A binder to this face of the ribonuclease P protein component from Marinimicrobia bacterium has to solve two chemical problems at once. It must cover the nonpolar side chains of a β-sheet while accommodating the lysines, arginine and glutamate around them, whose charges are costly to bury without a partner. The binder here was a 118-residue nanobody, numbered sequentially along its chain, as was the target. All structures and effects on binding described below were predicted by computation, not measured.

Target sequence: MKASKSLYFRDLSFKYSKSSRPEMGLIVSKKYGNAVQRNLFKRRCRSIFKSIIVDRAIGCALVVRPKKRGVTYISIKESFNSIYDKLSN

Starting nanobody: QVQLVETGGGLVQAGGSLRLSCATSGFPLRLFNMGWYRQAPGKERELVASISSDGSTNYADSVKGRFTISRDNAKNTISLEMNSLKPDDTAVYYCNIGDDDYDNVFNWGQGTQVTVSS

Predicted structure:
Amino acid sequence: MKASKSLYFRDLSFKYSKSSRPEMGLIVSKKYGNAVQRNLFKRRCRSIFKSIIVDRAIGCALVVRPKKRGVTYISIKESFNSIYDKLSN
Amino acid sequence: QVQLVETGGGLVQAGGSLRLSCATSGFPLRLFNMGWYRQAPGKERELVASISSDGSTNYADSVKGRFTISRDNAKNTISLEMNSLKPDDTAVYYCNIGDDDYDNVFNWGQGTQVTVSS
Repeated sequence: MKASKSLYFRDLSFKYSKSSRPEMGLIVSKKYGNAVQRNLFKRRCRSIFKSIIVDRAIGCALVVRPKKRGVTYISIKESFNSIYDKLSN
Repeated sequence: QVQLVETGGGLVQAGGSLRLSCATSGFPLRLFNMGWYRQAPGKERELVASISSDGSTNYADSVKGRFTISRDNAKNTISLEMNSLKPDDTAVYYCNIGDDDYDNVFNWGQGTQVTVSS
């Protein structure tokens, strides 16, 4: 087990369960940033969720929270890839 | 496209009962902590009851023993059973996420008016 895989989860927190269809909820409080910053994070999460989870028909429900300000697109994508790998194995 | 729709309010005499319902959609309710809030005229909105995703409940001191929060994840609903109502319970009641740090996580619904006459 490598400590480097856990770094992708330092930027995002996931809660998940089995589901008949893919679902996602986003918890992005005012602590993350202003409305523009929060909406950008949400849009990126929805786009990435569609491409990595929905389009691959993974039956899960997720709740996603940013764990720090300024989470990048790449960090979101890598975190969802890690969740996908966990759910696929 | 989160939606929160509160129903079940009305006019009731002191000592009476009401059951509020919150219909939810657009998020996986079973994974969320949820709460009921109320706002009386000229006052700040306050949390009156919360229920975690695992079913654990908490209540404001002013409603303990009189109000019961429950969830039905299969029907995507959160309920508040209100007994022994007092005029001080008069407010608009809202459901929303029940976590402590979460201003503006979901947009508020229209709420449901509860009016308790003496």

At the start, the nanobody's CDR1 lay across the sheet, CDR2 touched target K15, and CDR3 reached the target's 27–31 segment and R65. Each mutant was built on and compared with the working design, meaning the best so far, and its changes were kept only if it came out ahead. All changes were in the binder.

## Mutant 1

F32I changed a CDR1 ring that lay against target G25, I27 and V63, while G98D and Y102G changed CDR3 residues with no lasting target contact. The mutant came out ahead in the prediction and became the working design. I32 still touched target I27 and V63, and binder D103 gained a hydrogen bond to target S29. Neither D98 nor G102 engaged the target, so any benefit from them was probably indirect, perhaps through loop shape.

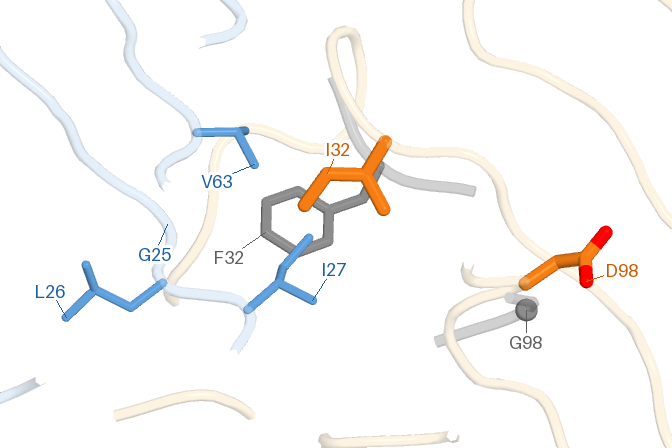
F32I and G98D are shown near target G25, I27 and V63, with old side chains gray, new ones orange and target residues blue. Here and below, any dashes link polar atoms that lie close in one sampled model; the text follows the consensus of the predictions, so the two can differ.

## Mutant 2

S53T in CDR2 was combined with D99A, D103A and V105D in CDR3. S53 had hydrogen-bonded to target K15, D99 had paired with target R65, D103 had bonded to target S29, and V105 had rested on target I27, V28 and S29. These changes were predicted to improve binding, and all were kept. D105 hydrogen-bonded to target S29 and the K30 backbone, while binder D101 took over the salt bridge to target R65. This redistribution may have offset the polar contacts given up at the other three positions.

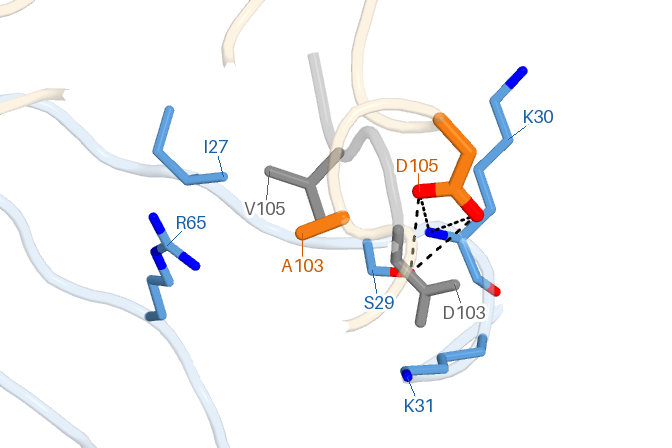
V105D and D103A are shown with target I27, S29, K30, K31 and R65.

## Mutant 3

P28D and L31P changed CDR1, and F106L changed CDR3. P28 had touched target E23, M24, A61 and V63; L31, target S4, K15, Y16 and A61–V63; and F106, target I27. The mutant fell far behind in the prediction, and no reliable complex emerged. Aspartate could have placed like charge beside target E23, while proline would have removed both leucine's reach and a backbone NH.

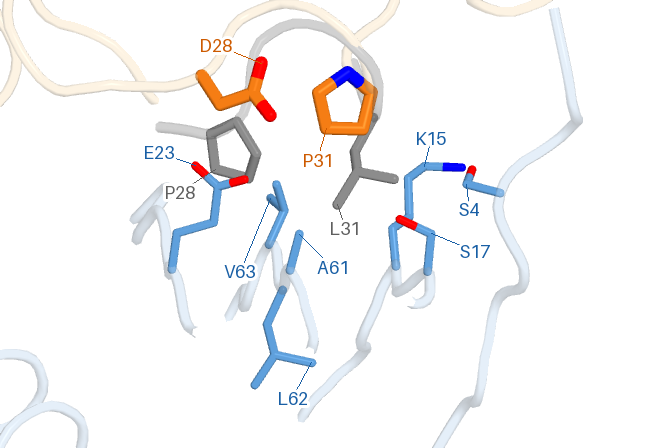
L31P and P28D are shown with target K15, E23, A61, L62 and V63.

## Mutant 4

I97A, G102P and D105S all fell in CDR3. I97 had leaned on target I27, G102 had grazed target S29, and D105 had bonded to target S29 and K30. Predicted binding weakened greatly. A97 no longer reached the target, S105 made only glancing contact, and binder D101 traded target R65 for K31 as its salt-bridge partner. Lost nonpolar cover and a stiffer loop were both plausible causes.

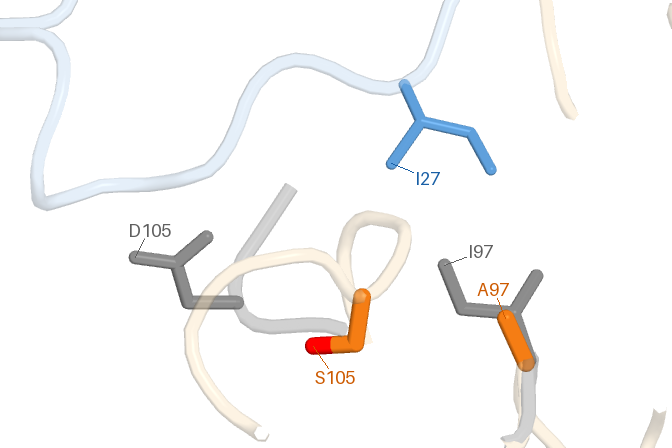
D105S and I97A are shown with target I27.

## Mutant 5

R30E reversed the charge of a residue paired with target E23. It came with T53R, at a position without lasting contact, and D105V, replacing the partner of target S29 and K30. The set was expected to hurt badly. E30 sat close to target E23, R53 approached target K15 while bonding to target S4, and V105 lost contact. The two like-charge pairings offered the likeliest explanation.

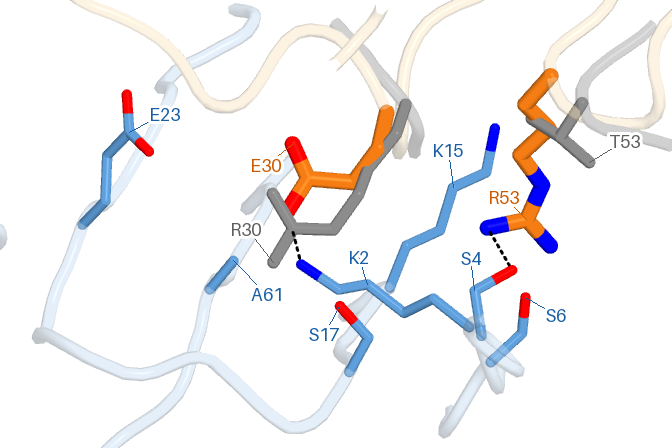
R30E and T53R are shown with target S4, K15, S17 and E23.

## Mutant 6

L31Y replaced the leucine nestled against target K15, Y16 and A61–V63. D105Q and F106M altered the contacts with target S29/K30 and I27, respectively. The mutant was far inferior by the score, and its placement on the target was uncertain. Tyrosine may have been too bulky for the leucine's site, although the CDR3 changes could also have contributed.

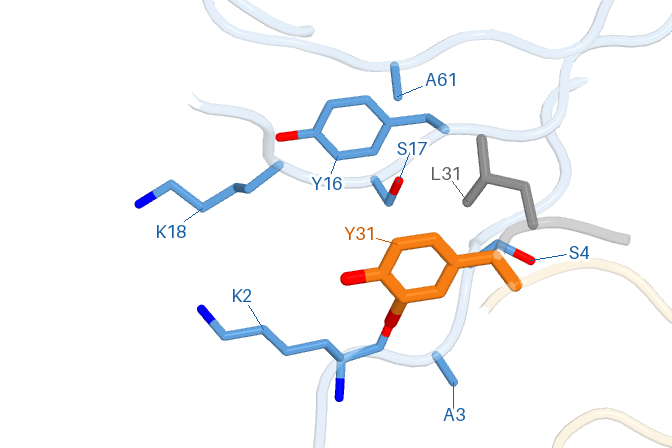
L31Y is shown with target S4, Y16, S17 and A61.

## Mutant 7

I32V shortened a side chain touching target V63, M34L changed a CDR1 residue with no regular contact, and D105V again replaced the aspartate bonded to target S29 and K30. The combination was predicted to strengthen binding and became the working design.

V32 stayed on target V63, L34 remained uninvolved, and V105 only brushed the target. The gains lay elsewhere: binder V2 and F27 closed onto target I27, and the D98 backbone bonded to target R65. In this model, binder D100 paired with target K15, D101 with target K67, and N107 bonded to the target K30 backbone. Better overall seating may have outweighed the loss of D105's bonds, which were evidently dispensable in this setting.

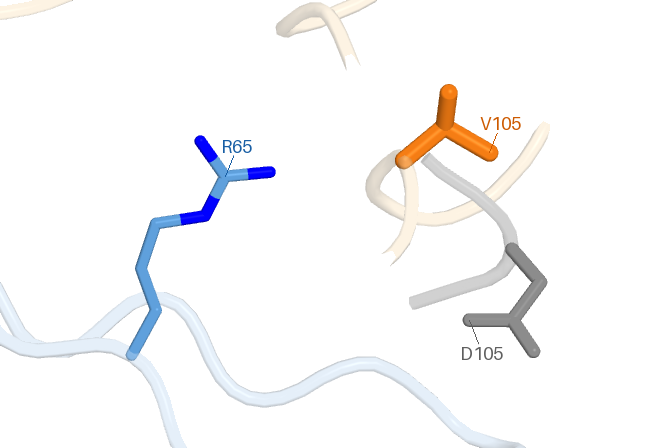
D105V is shown with target R65.

## Mutant 8

P28F and L31Y put aromatic rings where P28 had met target E23, A61 and V63, and L31 had met target K15, Y16 and A61–V63. N107E replaced the CDR3 asparagine lying on target S29 and K30. The prediction put this mutant far behind, without a trustworthy binding arrangement. Two large rings may have crowded CDR1 off the sheet.

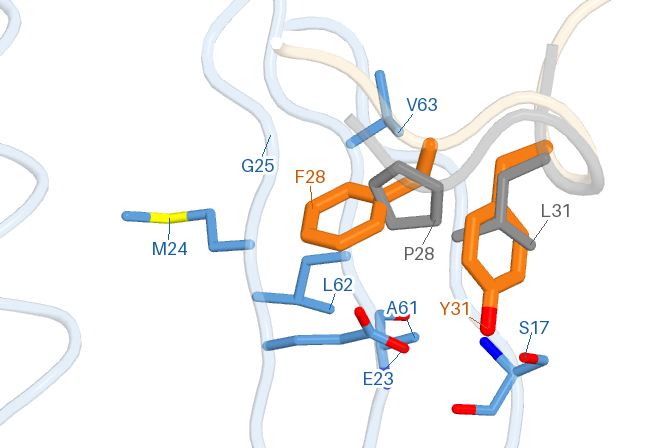
L31Y and P28F are shown with target E23, G25, A61, L62 and V63.

## Mutant 9

CDR3 received I97V, D98F, D101A and V105N. I97 had touched target I27, the D98 backbone had bonded to target R65, D101 had engaged target S13 and K67, and V105 had skimmed target S29 and R65. Predicted binding was severely impaired. V97 still reached target I27 and N105 stayed marginal, but F98 and A101 had no persistent contacts. Losing their polar anchors probably mattered most.

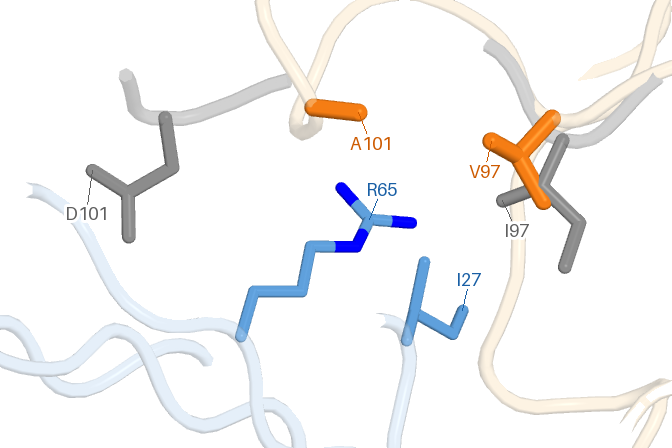
D101A and I97V are shown with target I27 and R65.

## Mutant 10

R30K, V32F and G102F replaced, respectively, the partner of target E23, a contact with target V63, and a glycine just reaching target K67. The mutant came out well behind in the prediction. K30 of the binder bonded to target S19 instead, F32 touched target K15 and V63, and F102 spread over target S13–K15, V63 and R65. However, the nanobody shifted, and its V2, F27 and I97 all left target I27. The new aromatic contacts apparently could not repay those losses.

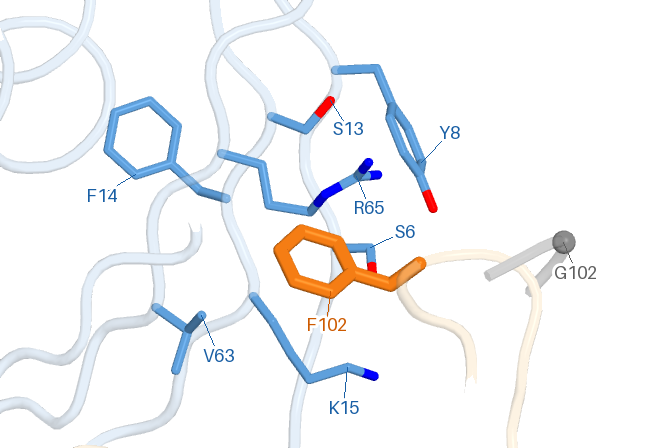
G102F is shown with target S13, F14, K15, V63 and R65.

## Mutant 11

G102R, A103G and N107H changed CDR3 residues that had grazed target K67, rested on target R65, and bonded to the target K30 backbone, respectively. Together they were expected to hurt considerably. H107 stayed against target S29 and K30 without the hydrogen bond, G103 lost contact, and binder D100 no longer paired with target K15. R102 made only faint contacts, and its charge probably suited the area around target K67 poorly.

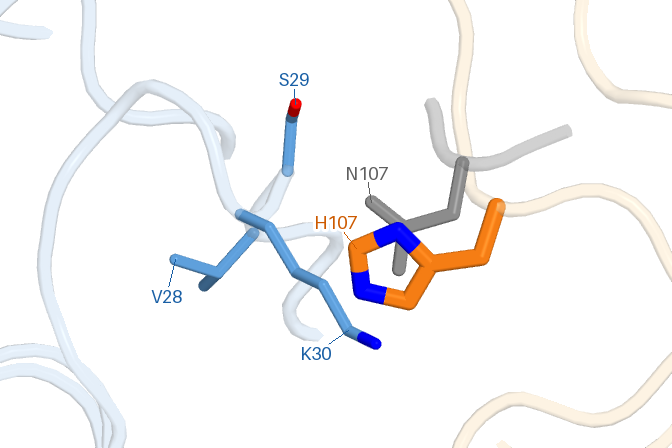
N107H is shown with target V28, S29 and K30.

## Mutant 12

A99D, G102Y and A103D restored three starting residues. Both alanines had been near target R65, A103 more closely, and G102 had skirted target K67. By the score, the result was much inferior. D99 formed a salt bridge with target K15, but binder D100 lost its own, and the D98 backbone released target R65. Y102 and D103 made little contact. Extra acid thus seemed to reshuffle partners without adding useful ones.

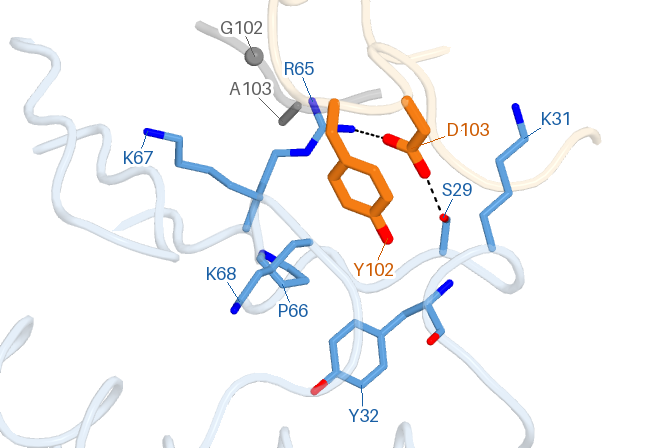
A103D and G102Y are shown with target K31, R65, P66 and K67.

## Mutant 13

D101Y replaced the partner of target S13 and K67, G102W enlarged the glycine beside target K67, and N107Q lengthened the residue bonded to target K30. The changes were predicted to impair binding greatly. Y101 kept a bond to target S13, and W102 lay against target K31, Y32, K67 and K68, but Q107 hardly reached the target. The salt bridges to target K15 and K67 disappeared, suggesting that aromatic bulk was a poor substitute for charge pairing.

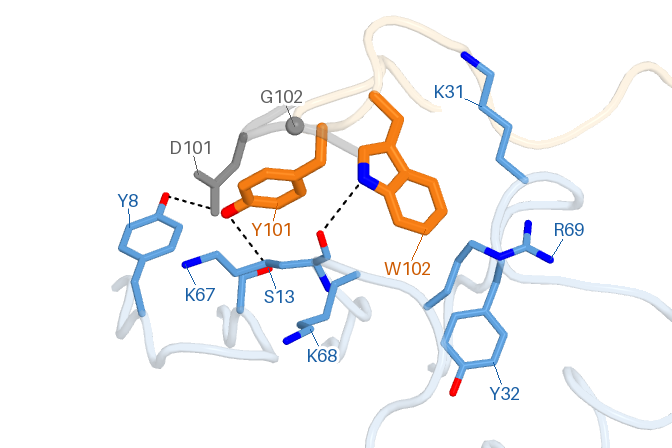
D101Y and G102W are shown with target Y8, S13, K31, Y32 and K67.

## Mutant 14

R30Q neutralized the partner of target E23, G102V added branching near target K67, and F106N replaced a ring covering target I27, V28 and S29. Binding was predicted to weaken sharply. The nanobody moved, leaving Q30 with faint contacts, V102 with no stable ones, and N106 on target K30. Giving up both a salt bridge and nonpolar cover probably unsettled it.

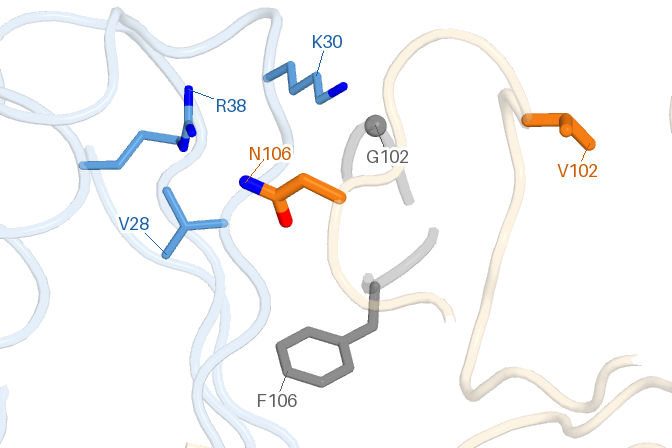
F106N and G102V are shown with target V28, K30 and R38.

## Mutant 15

F27T and P28M changed CDR1 residues lying on target I27 and on target E23, A61 and V63, respectively. N104Q changed a CDR3 residue whose backbone bonded to target R65. The mutant trailed by a wide margin in the prediction. In a displaced complex, T27 bonded to target S19 and E23, M28 touched target G25 and V63, and Q104 disengaged. Binder R30 lost its salt bridge, so CDR1 appeared to have slipped into a poorer position.

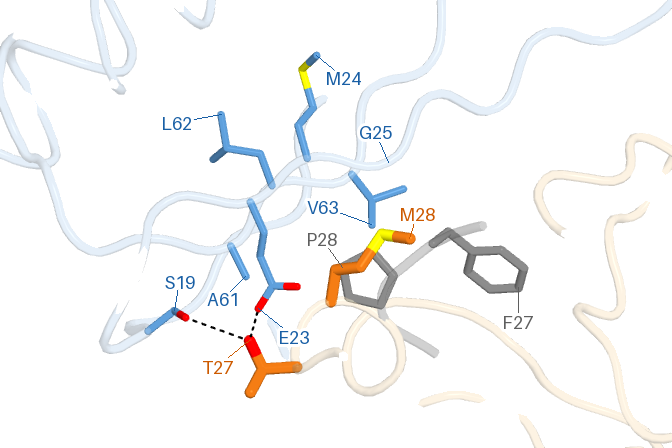
P28M and F27T are shown with target S19, E23, G25 and V63.

## Mutant 16

F27L, D98I and D100E altered the residues contacting target I27, R65 and K15, respectively. They were expected to hurt substantially, and the model could not place the binder with confidence. Although D100E conserved charge and D98 had bonded through its backbone, both changes could have disturbed loop geometry. No dependable contacts were available to test that idea.

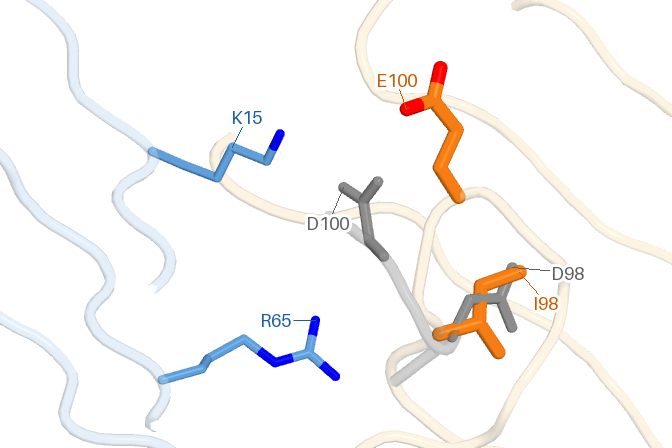
D100E and D98I are shown with target K15 and R65.

## Mutant 17

G26A and L31F enlarged CDR1 residues that had brushed target G25 and nestled against target K15, Y16 and A61–V63, respectively. A103L and N107L changed contacts with target R65 and S29/K30. The mutant was markedly inferior by the score and had no well-defined complex. Like tyrosine, phenylalanine may have fitted position 31 poorly, and L107 offered no side-chain hydrogen bonding.

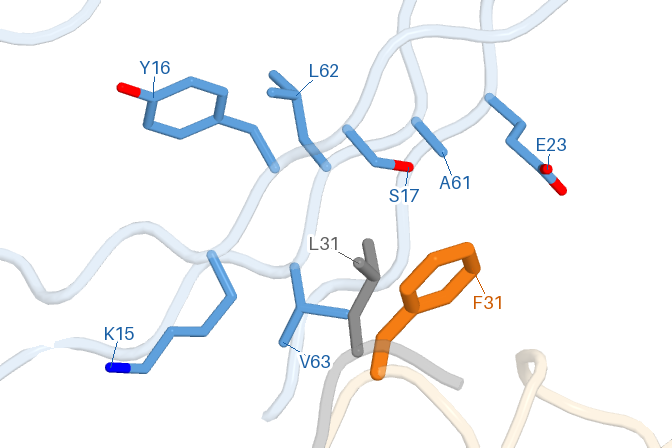
L31F is shown with target K15, Y16, A61, L62 and V63.

## Mutant 18

P28D and L31V changed the two CDR1 residues sharing target A61 and V63. T53Y changed a residue without lasting contact, and G102D one at the edge of target K67. Predicted binding fell steeply, with no credible docking arrangement. Aspartate again risked repelling target E23, and valine may have been too short, suggesting that position 31 depended on shape as well as hydrophobicity.

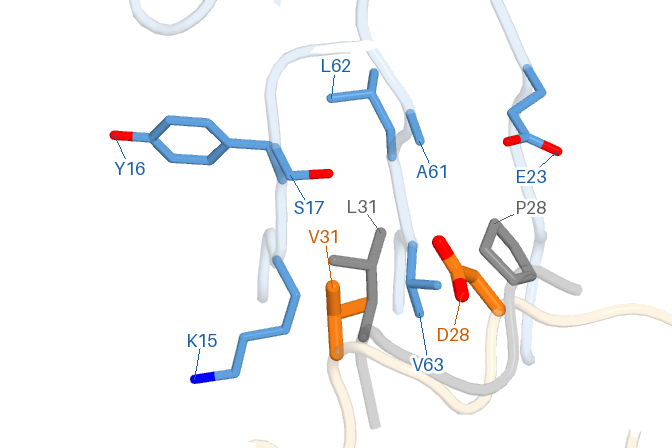
L31V and P28D are shown with target K15, Y16, E23, A61 and V63.

## Mutant 19

F27V and I97V shrank two side chains resting on target I27, and G102R replaced the glycine near target K67. This mutant came out far behind in the prediction. The binder shifted: V27 moved to target G25, V97 scarcely reached target I27, and R102 found no regular partner. Binder V2 also left target I27, suggesting that the nonpolar cluster had come apart.

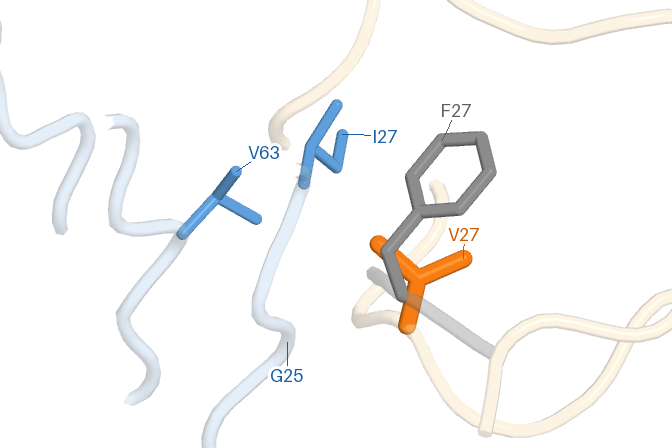
F27V is shown with target G25, I27 and V63.

## The resulting design

Mutant 7 was the best overall, with a confidently modelled interface and predicted binding far better than at the start. Its net changes were F32V, M34L, S53T, G98D, D99A, Y102G and D103A.

Final nanobody: QVQLVETGGGLVQAGGSLRLSCATSGFPLRLVNLGWYRQAPGKERELVASISTDGSTNYADSVKGRFTISRDNAKNTISLEMNSLKPDDTAVYYCNIDADDGANVFNWGQGTQVTVSS

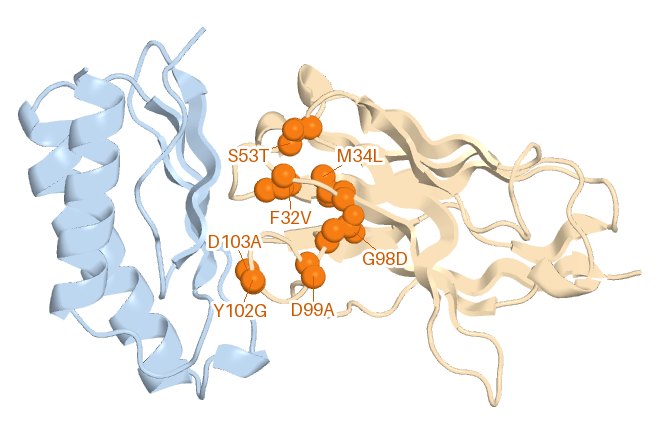
The whole final complex is shown with the target pale blue, the binder pale orange and side chains differing from the start as orange spheres.

## What the predictions favored

Because changes always came in groups, preferences at single positions remained inferences. The predictions favored a closely fitted nonpolar center, with binder P28, L31 and a small aliphatic residue at 32 over the target's A61–V63 strand, and binder V2, F27, I97 and F106 around target I27. Every mutant that replaced F27, P28, L31, I97 or F106 fared much worse.

Around that center, they favored specific charge pairs: binder R30 with target E23, D100 with target K15, and D101 with target S13 and K67. The backbones of binder D98 and N104 held target R65, with A103 alongside, and N107 bonded to the target K30 backbone. Glycine was preferred at binder position 102, possibly for its flexibility, whereas position 105 accepted valine or aspartate depending on context.

The predictions argued against like charges near target E23 or K15, aromatic rings at binder positions 28 and 31, smaller side chains around target I27, and added CDR3 bulk or acid that displaced existing pairs.